# Fitting a Helical Minibinder to a β-Sheet

A β-sheet offers a binder little to reach into. The site considered here, on holo-[acyl-carrier-protein] synthase from a Spirochaetales bacterium, is made of strands whose hydrophobic side chains lie among polar and charged ones. The chemical problem was to cover that mixed surface with a 64-residue helical protein without stranding polar groups away from water.

Target sequence: MASWHIIGIGVDSVKIGRLSRSRMSSHILKRLFHPSEIKELEGIEAGQEGEFLASRYAAKEALVKALGSGFRGIYPSEIGVSTNAVGAPSFIFSQELLARGVLDNKRFHLSLTHEGSLALAFVVAEEKSG

Starting binder: MLTIEELIKEMRKSNSLIAKVIAEGFERASKIESEKRLKELAKLTAKKVKDPVVKKYSKEMAKL

The predicted pose of the binder on its target:
């Protein structure tokens, strides 16, 4: 039977409004966000753009903090955040990232919130033994 | 003496935004992880997070 153990946690915050389409070229946006997030952004009203981008970026930062790696070997555009019908967030990863094996035997719990001017993310990373 | 649920509520009520997001994380973990694993998370959280509210309640949670 496989068992999971916690290998790290990460917390990050991003000021809402720091990231926006008006502050970033299309090239920069594609470097920082997963293609699914960029596609979802097309349907986001301008007043909600800052919160959307800040929350997704905070989640990516929290993830790499939980792994202890930073973005070395993991690019922000390879990490996506999606939400289900009830708004629960989870990660999706590019096939290129998965193929490199850096996330092998790992799973993640993600929590997002925002209040006032900040988006906040908390990530728990677990690894399977065996 | 506070329970795990009460400790999570105290973290959520604080003025610390970091404590609020971590409280939500503990609540989600409590629904899918055993109590033993939740205490392991609390111990790691208290070690890695510098926010005083988070340290206080995570340490209390780890001791339960």
């Amino acid at each position: 039977m496989a068992s999971w153990h916690i290998i790290g946690i990460g917390v990050d915050s991003v000021k809402i409004g720091r990231l926006s389409r008006s502050r970033m070229s299309s090239h920069i946006l594609k470097r920082l966000f997963h293609p699914s997030e960029i596609k979802e952004l097309e349907g986001i009203e301008a007043g909600q753009e800052g919160e959307f981008l800040a929350s997704r970026y905070a989640a990516k930062e929290a993830l790499v903090k939980a792994l202890g790696s930073g973005f070395r070997g993991i690019y922000p555009s390879e990490i996506g955040v999606s939400t289900n019908a009830v708004g629960a967030p989870s990660f999706i990863f590019s096939q290129e990232l998965l193929a490199r094996g850096v996330l092998d035997n790992k799973r993640f719990h993600l929590s997002l919130t925002h209040e006032g001017s900040l988006a906040l993310a908390f990530v728990v990373a677990e690894e399977k033994s065996g | 003496m506070l329970t795990i649920e009460e400790l999570i509520k105290e973290m959520r009520k604080s003025n610390s935004l970091i404590a609020k997001v971590i409280a939500e994380g503990f609540e989600r973990a409590s629904k899918i992880e055993s109590e033993k694993r939740l205490k392991e998370l609390a111990k790691l959280t208290a070690k890695k997070v510098k926010d005083p509210v988070v340290k206080k309640y995570s340490k209390e949670m780890a001791k339960l």

All structures and effects on binding described here were computed, not measured. The starting binder had no reliable pose on the target. At each step, a script mutated the best design so far.

## Step 1. Position 44

Glutamate was put in place of the binder's Leu44, in helix 3, which had no dependable contacts. Modelling placed the mutant about level with the starting design, which was retained. The pose remained unsettled, so little could be learned about this position.

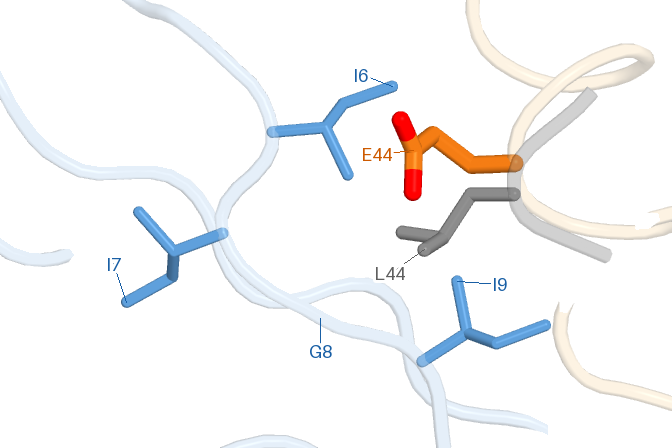
Glutamate in place of Leu44 near target Ile6 and Ile9, with the old side chain gray, the new one orange and target residues blue. The close-ups each come from a single predicted structure, whose polar contacts are dashed; only those that persist from model to model count as bonds in the text.

## Step 2. Positions 33, 37 and 45

Tryptophan went in place of the binder's loop residue Glu33, and in helix 3, phenylalanine in place of Arg37 and valine in place of Thr45. None had established contacts. The predicted effect on binding was essentially null, and the set was dropped. Extra hydrophobic surface had not produced a defined pose.

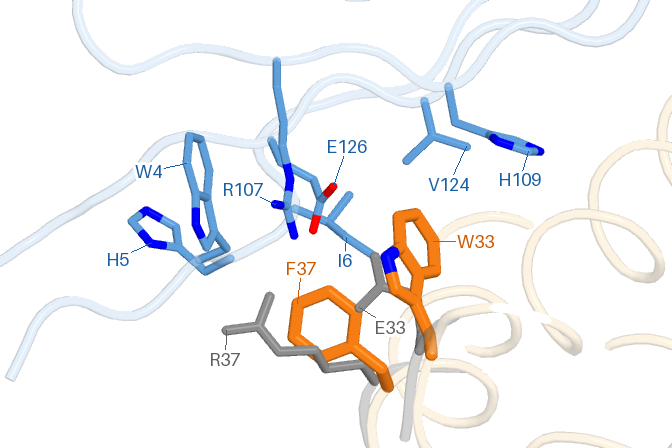
Tryptophan at 33 and phenylalanine at 37, with target Trp4, Ile6, His109 and Glu126.

## Step 3. Positions 24 and 33

Lysine was put in place of the binder's Glu24, in helix 2, and glutamine in place of Glu33, both still without known partners. The computed mutant looked like an improvement and became the best design so far.

Lys24 hydrogen-bonded to the backbone of target Leu112, and Gln33 to target Glu126. Both new side chains can donate hydrogen bonds, which glutamate normally cannot, and removing a negative charge near target Glu126 may have relieved repulsion. Their separate contributions were unresolved.

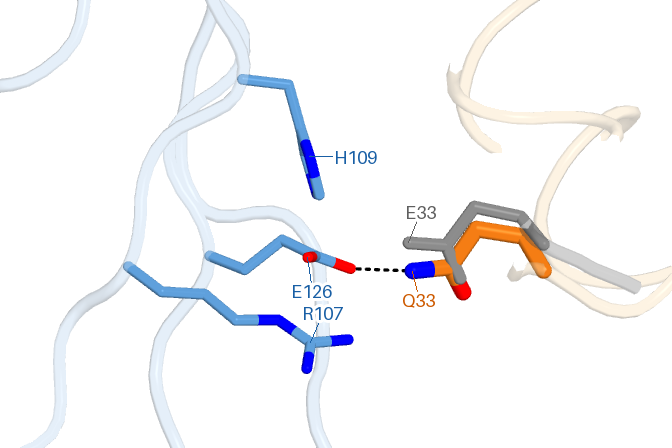
Glutamine in place of Glu33, with target Arg107, His109 and Glu126.

## Step 4. Position 33

Methionine went in place of the binder's Gln33, the hydrogen-bond partner of target Glu126. This made predicted binding much stronger, and the mutation was kept.

Met33 only grazed target His109, Val124 and Glu126. Elsewhere, binder Phe26 settled against target Phe122, and binder Arg37 formed a salt bridge with target Glu126. A flexible, nonpolar side chain may have let the binder seat itself better while freeing the carboxylate for arginine.

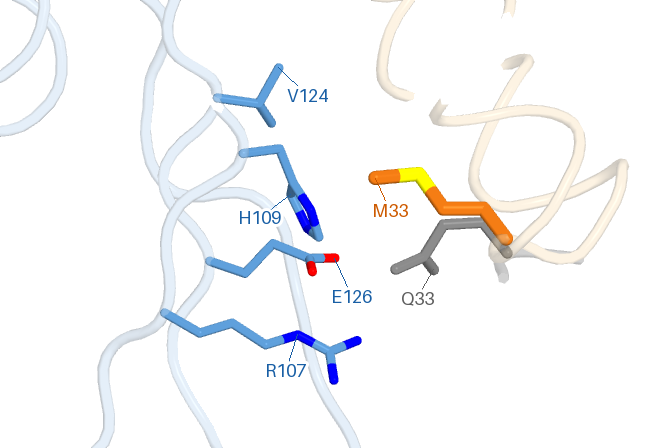
Methionine in place of Gln33, with target His109, Val124 and Glu126.

## Step 5. Positions 32 and 44

Threonine was put in place of the binder's Ile32, in helix 2, which brushed target His109, and isoleucine in place of Leu44, which lay on target Gly8 and Ile9. The prediction put this pair above the best design so far, and both were carried forward.

Thr32 lightly touched target Arg107 and His109, while Ile44 rested on target Ile6 and Ile9. Binder Leu17 and Ala29 gained packing against target Thr113 and His109, respectively, and the backbone of binder Val21 hydrogen-bonded to target Ser111. Helix 2 apparently fitted more closely, though neither mutation could be credited alone.

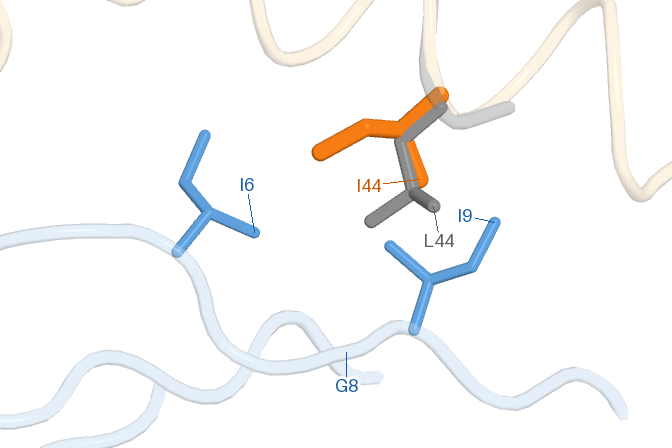
Isoleucine in place of Leu44, with target Ile6, Gly8 and Ile9.

## Step 6. Positions 18, 34 and 45

Methionine went in place of the binder's Ile18, in helix 2, proline in place of the loop's Ser34, and valine in place of Thr45. Ile18 had touched target Val11 and Leu120, Thr45 had touched target Ile9, and Ser34 had no steady partner. The computed effect was favorable, and all three were kept.

Met18 retained the same neighbors, and Pro34 made no lasting contact. Val45 now met target Phe122, which binder Phe26 had left, and binder Arg37 gained contact with target Ile6. Valine may suit an aromatic neighbor better than threonine does, and proline may have stiffened the loop, but neither was tested alone.

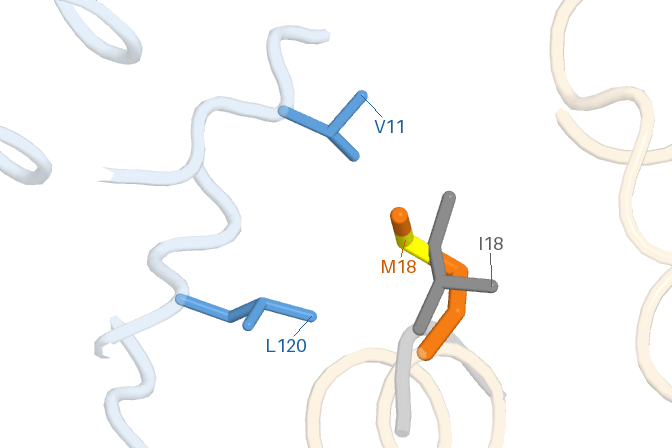
Methionine in place of Ile18, with target Val11 and Leu120.

## Step 7. Position 60

Lysine was put in place of the binder's Glu60, a helix 4 residue without steady target contact. In the model it looked like a wash, and it was not kept. Lys60 also found no partner, so the charge reversal was probably too remote to matter.

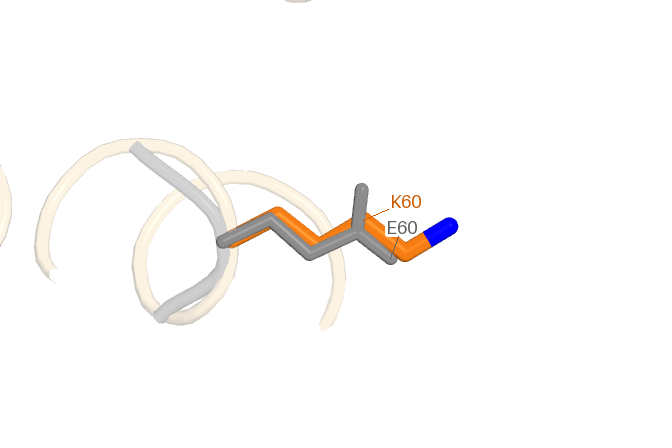
Lysine in place of Glu60, with no target residue close enough to draw.

## Step 8. Positions 24, 28 and 32

In the binder's helix 2, phenylalanine went in place of Lys24, leucine in place of Arg28 and glutamine in place of Thr32. Respectively, these had bonded to the target's Leu112 backbone, leaned on its Pro89, and brushed its Arg107 and His109. The set made predicted binding much weaker and was discarded.

Phe24 lay on target Ser111, Leu28 skimmed target Leu110 and Ser111, and Gln32 hydrogen-bonded to target Arg107 and pressed against His109. Losing lysine's bond to the strand was one plausible cost, since phenylalanine has no side-chain donor.

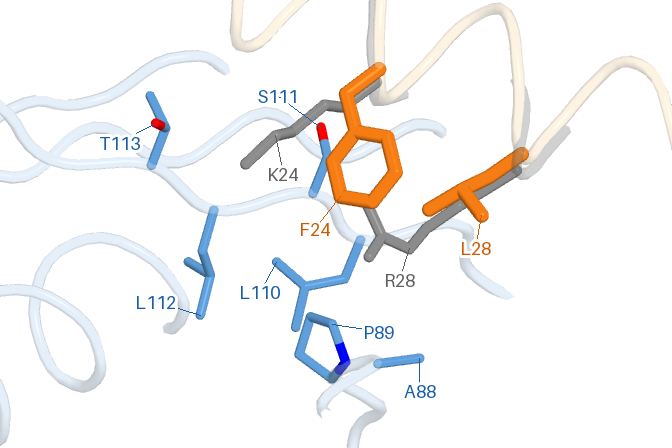
Phenylalanine at 24 and leucine at 28, with target Pro89, Leu110, Ser111 and Leu112.

## Step 9. Position 18

Tryptophan was put in place of the binder's Met18, which covered target Val11 and Leu120. Modelling placed it roughly level with the best design so far, and methionine stayed. Trp18 additionally reached target Asp12 and Ser13, but binder Ile22 lost contact with target Val11. The ring may simply have traded one contact for another.

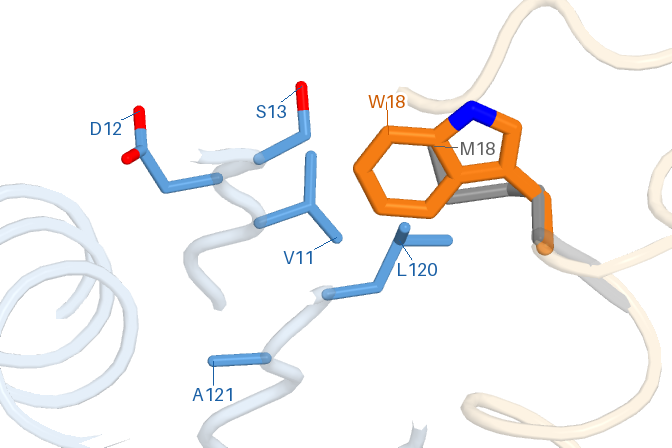
Tryptophan in place of Met18, with target Val11, Asp12, Ser13 and Leu120.

## Step 10. Positions 28 and 29

Isoleucine went in place of the binder's Arg28, beside target Pro89, and valine in place of Ala29, against target His109. The predicted effect was about null, and neither was adopted. Ile28 rested on target Ser111, and Val29 stayed on target His109. The proline contact thus seemed replaceable, and position 29 had room for slight enlargement.

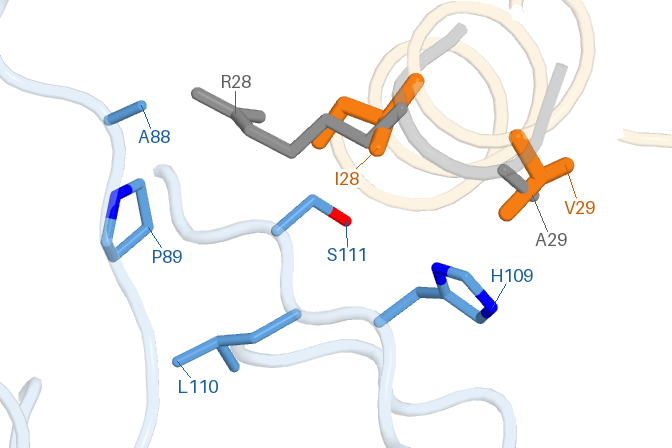
Isoleucine at 28 and valine at 29, with target Pro89, His109 and Ser111.

## Step 11. Positions 37 and 53

Glutamine was put in place of the binder's Arg37, and threonine in place of Val53, a helix 4 residue without steady contacts. Arg37 had hydrogen-bonded to the target's Trp4 backbone, packed against its Trp4 and Ile6, and paired with its Glu126, while lying near its like-charged Arg107. The computed mutant looked no better or worse and was set aside.

Gln37 kept only the backbone bond, and Thr53 found no partner. Relief of repulsion may have offset the lost salt bridge and packing.

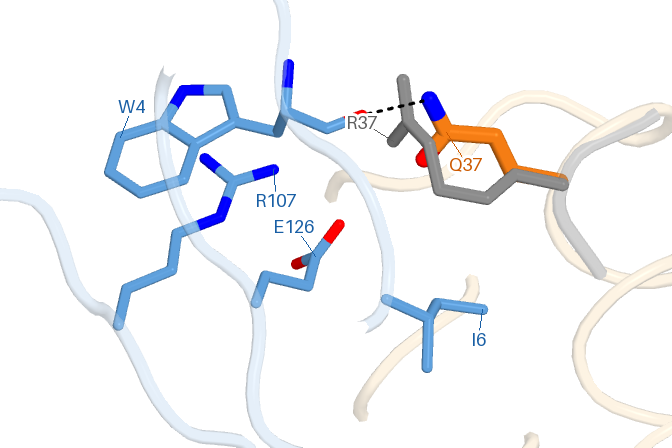
Glutamine in place of Arg37, with target Trp4, Ile6, Arg107 and Glu126.

## Step 12. Positions 28 and 41

Tryptophan went in place of the binder's Arg28, next to target Pro89, and valine in place of Leu41, which lay on target Ile6 and Val124 from helix 3. Predicted binding became far weaker, and the pair was rejected.

No reliable pose remained to explain why. Tryptophan may have been too bulky, valine too short, or both.

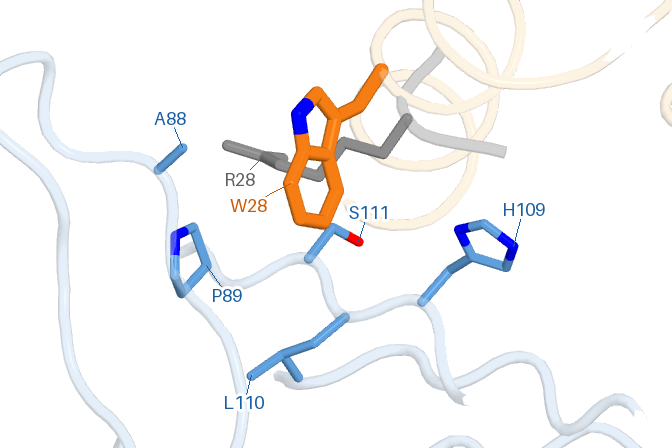
Tryptophan in place of Arg28, with target Pro89, His109 and Ser111.

## Step 13. Positions 17 and 29

In the binder's helix 2, valine was put in place of Leu17, which touched target Thr113, Glu115 and Leu120, and methionine in place of Ala29, on target His109. The prediction fell below the best design so far, so neither was kept.

Val17 no longer reached target Thr113, while Met29 extended to target Val124. Binder Lys24 and Arg28 gained contacts, but binder Gly25 lost its backbone bond to target Ser111, and binder Met33 left target Ile6 and Glu126. Shortening one side chain while lengthening another may have tilted the helix.

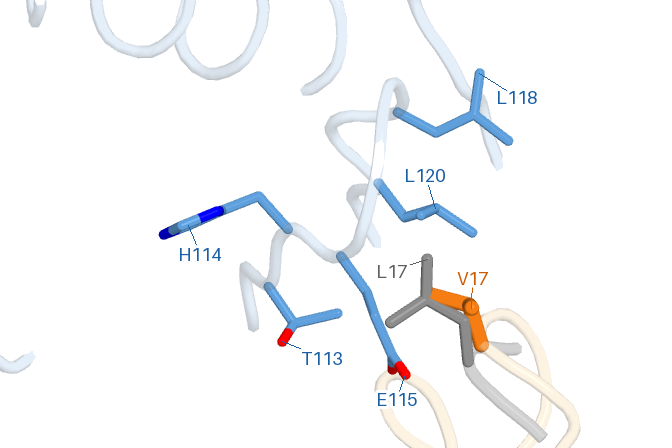
Valine in place of Leu17, with target Thr113, Glu115 and Leu120.

## Step 14. Position 53

Threonine alone went in place of the binder's Val53, which had no steady partner. Its computed effect was essentially null, and valine stayed. Thr53 likewise made no lasting contact, suggesting that it had not masked an effect of Gln37 in step 11.

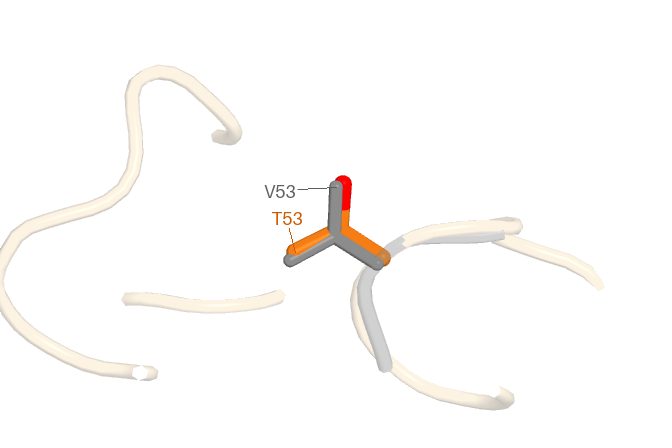
Threonine in place of Val53, with no target residue close enough to draw.

## Step 15. Positions 22, 29 and 32

In the binder's helix 2, methionine was put in place of Ile22, glutamine in place of Ala29 and asparagine in place of Thr32. Ile22 had covered target Val11 and Phe122, Ala29 had met target His109, and Thr32 had brushed target Arg107 and His109. The modelled mutant looked like a large step backward and was dropped.

Met22 and Gln29 kept those partners, but Asn32 had none. Binder Arg28 gained a bond to the target's Leu110 backbone, while binder Val21 lost target Ser111 and Ala121, and binder Met33 lost target Ile6. As in step 13, a long residue at 29 may have displaced the helix, though it was never isolated.

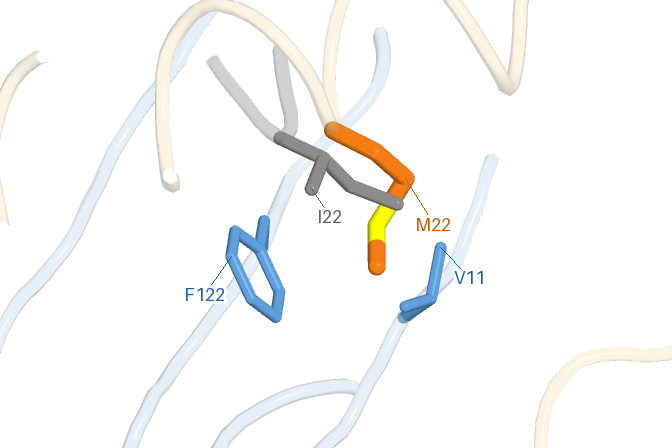
Methionine in place of Ile22, with target Val11 and Phe122.

## Step 16. Positions 41 and 44

Threonine went in place of the binder's Leu41, on target Ile6 and Val124, and valine in place of Ile44, on target Ile6 and Ile9. The pair made predicted binding much weaker and was not kept.

Thr41 retained both neighbors, whereas Val44 reached only target Ile9. Smaller side chains probably covered this hydrophobic patch poorly, and threonine brought a hydroxyl into it.

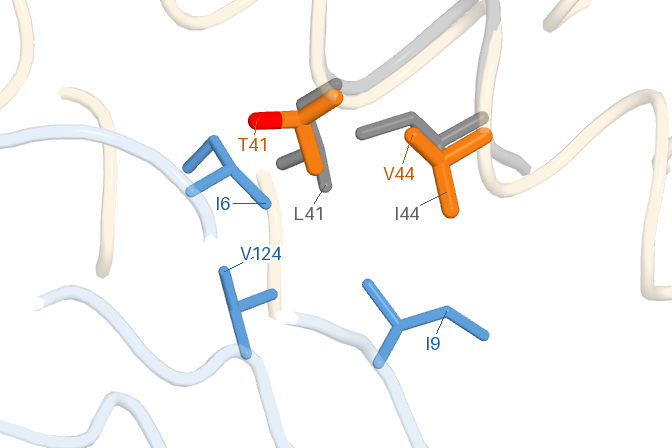
Threonine at 41 and valine at 44, with target Ile6, Ile9 and Val124.

## Step 17. Position 48

Glutamine was put in place of the binder's Lys48, which leaned on target Ile9 from helix 3. Modelling placed it about even with the best design so far, and lysine remained. Gln48 preserved the contact, although binder Ile22 lost target Val11. The side chain's carbon stem probably mattered more than its charge.

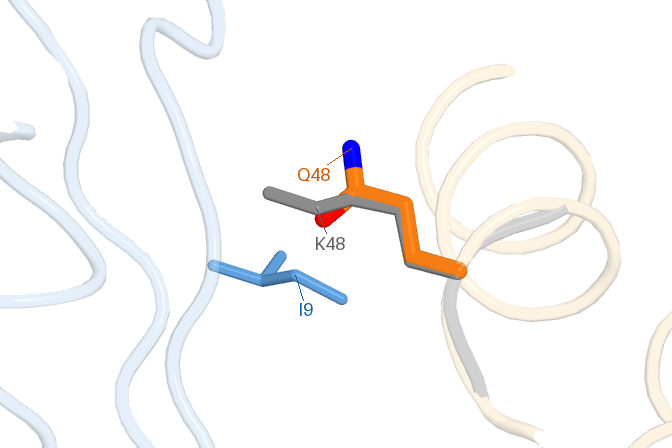
Glutamine in place of Lys48, with target Ile9.

## Step 18. Positions 18 and 37

Lysine went in place of the binder's Met18, on target Val11 and Leu120, and glutamine in place of Arg37, which touched target Trp4, Ile6 and Glu126. The predicted effect was close to null, and both were set aside. Lys18 kept methionine's partners, presumably through its methylene groups, and Gln37 again held only the target's Trp4 backbone.

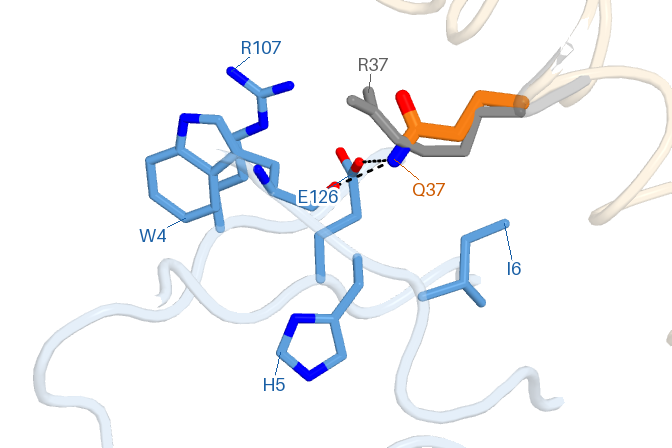
Glutamine in place of Arg37, with target Trp4, Ile6 and Glu126.

## Step 19. Positions 32, 37 and 48

Glutamate was put in place of the binder's Thr32, lysine in place of Arg37 and tyrosine in place of Lys48. These had respectively brushed target Arg107 and His109, engaged target Trp4, Ile6 and Glu126, and leaned on target Ile9. In the model this looked like a step backward, and it was rejected.

Glu32 packed against both of threonine's neighbors and formed a salt bridge with target Arg107. Lys37 kept arginine's interactions except packing on target Trp4, and Tyr48 scarcely reached target Ile9. The lost packing may have outweighed the new ion pair.

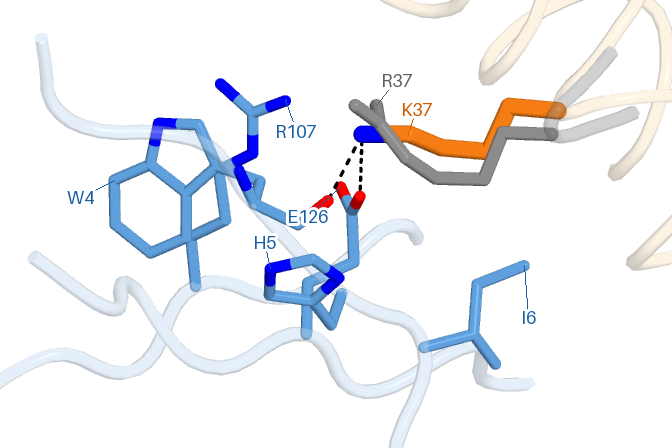
Lysine in place of Arg37, with target Trp4, Ile6, Arg107 and Glu126.

## The resulting design

The best design overall came from step 6 and carried Met18, Lys24, Thr32, Met33, Pro34, Ile44 and Val45. It was predicted to bind far better than the starting design, with a confidently modelled interface.

Final binder: MLTIEELIKEMRKSNSLMAKVIAKGFERASKTMPEKRLKELAKIVAKKVKDPVVKKYSKEMAKL

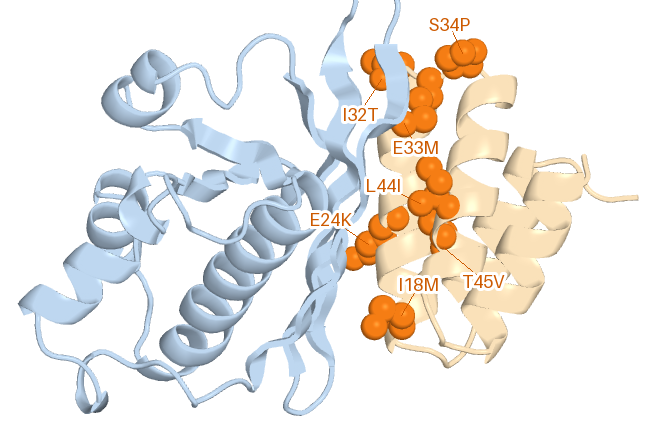
The final complex, with the target pale blue, the binder pale orange and side chains that differ from the start as orange spheres.

## What this target wants from a binder

The predictions favored two helices laid closely on the sheet. In the binder's helix 2, nonpolar Leu17, Val21 and Ile22 covered the target's surface around Val11, Thr113, Leu120 and Phe122, while the backbones of Val21 and Gly25 bonded to target Ser111. Binder Lys24 donated a hydrogen bond to the target's Leu112 backbone, and binder Lys20 paired with target Glu115. Binder position 29 appeared to need a small side chain.

In the binder's loop, methionine at 33 gave the clearest single predicted gain. In helix 3, the models favored aliphatic Leu41, Ile44 and Val45 over target Ile6, Ile9, Phe122 and Val124. Binder position 37 accepted arginine or glutamine, both bonding to the target's Trp4 backbone. Positions 18 and 48 allowed some variety, and 53 and 60 seemed indifferent.

The predictions argued against shrinking binder residues 17, 41 or 44, placing long side chains at 29, or putting aromatic rings at 24 or 28, although each warning came from combined mutations. New polar bonds from position 32 to target Arg107 did not rescue the designs that formed them, so the models favored preserving the close fit of both helices over adding contacts at the rim.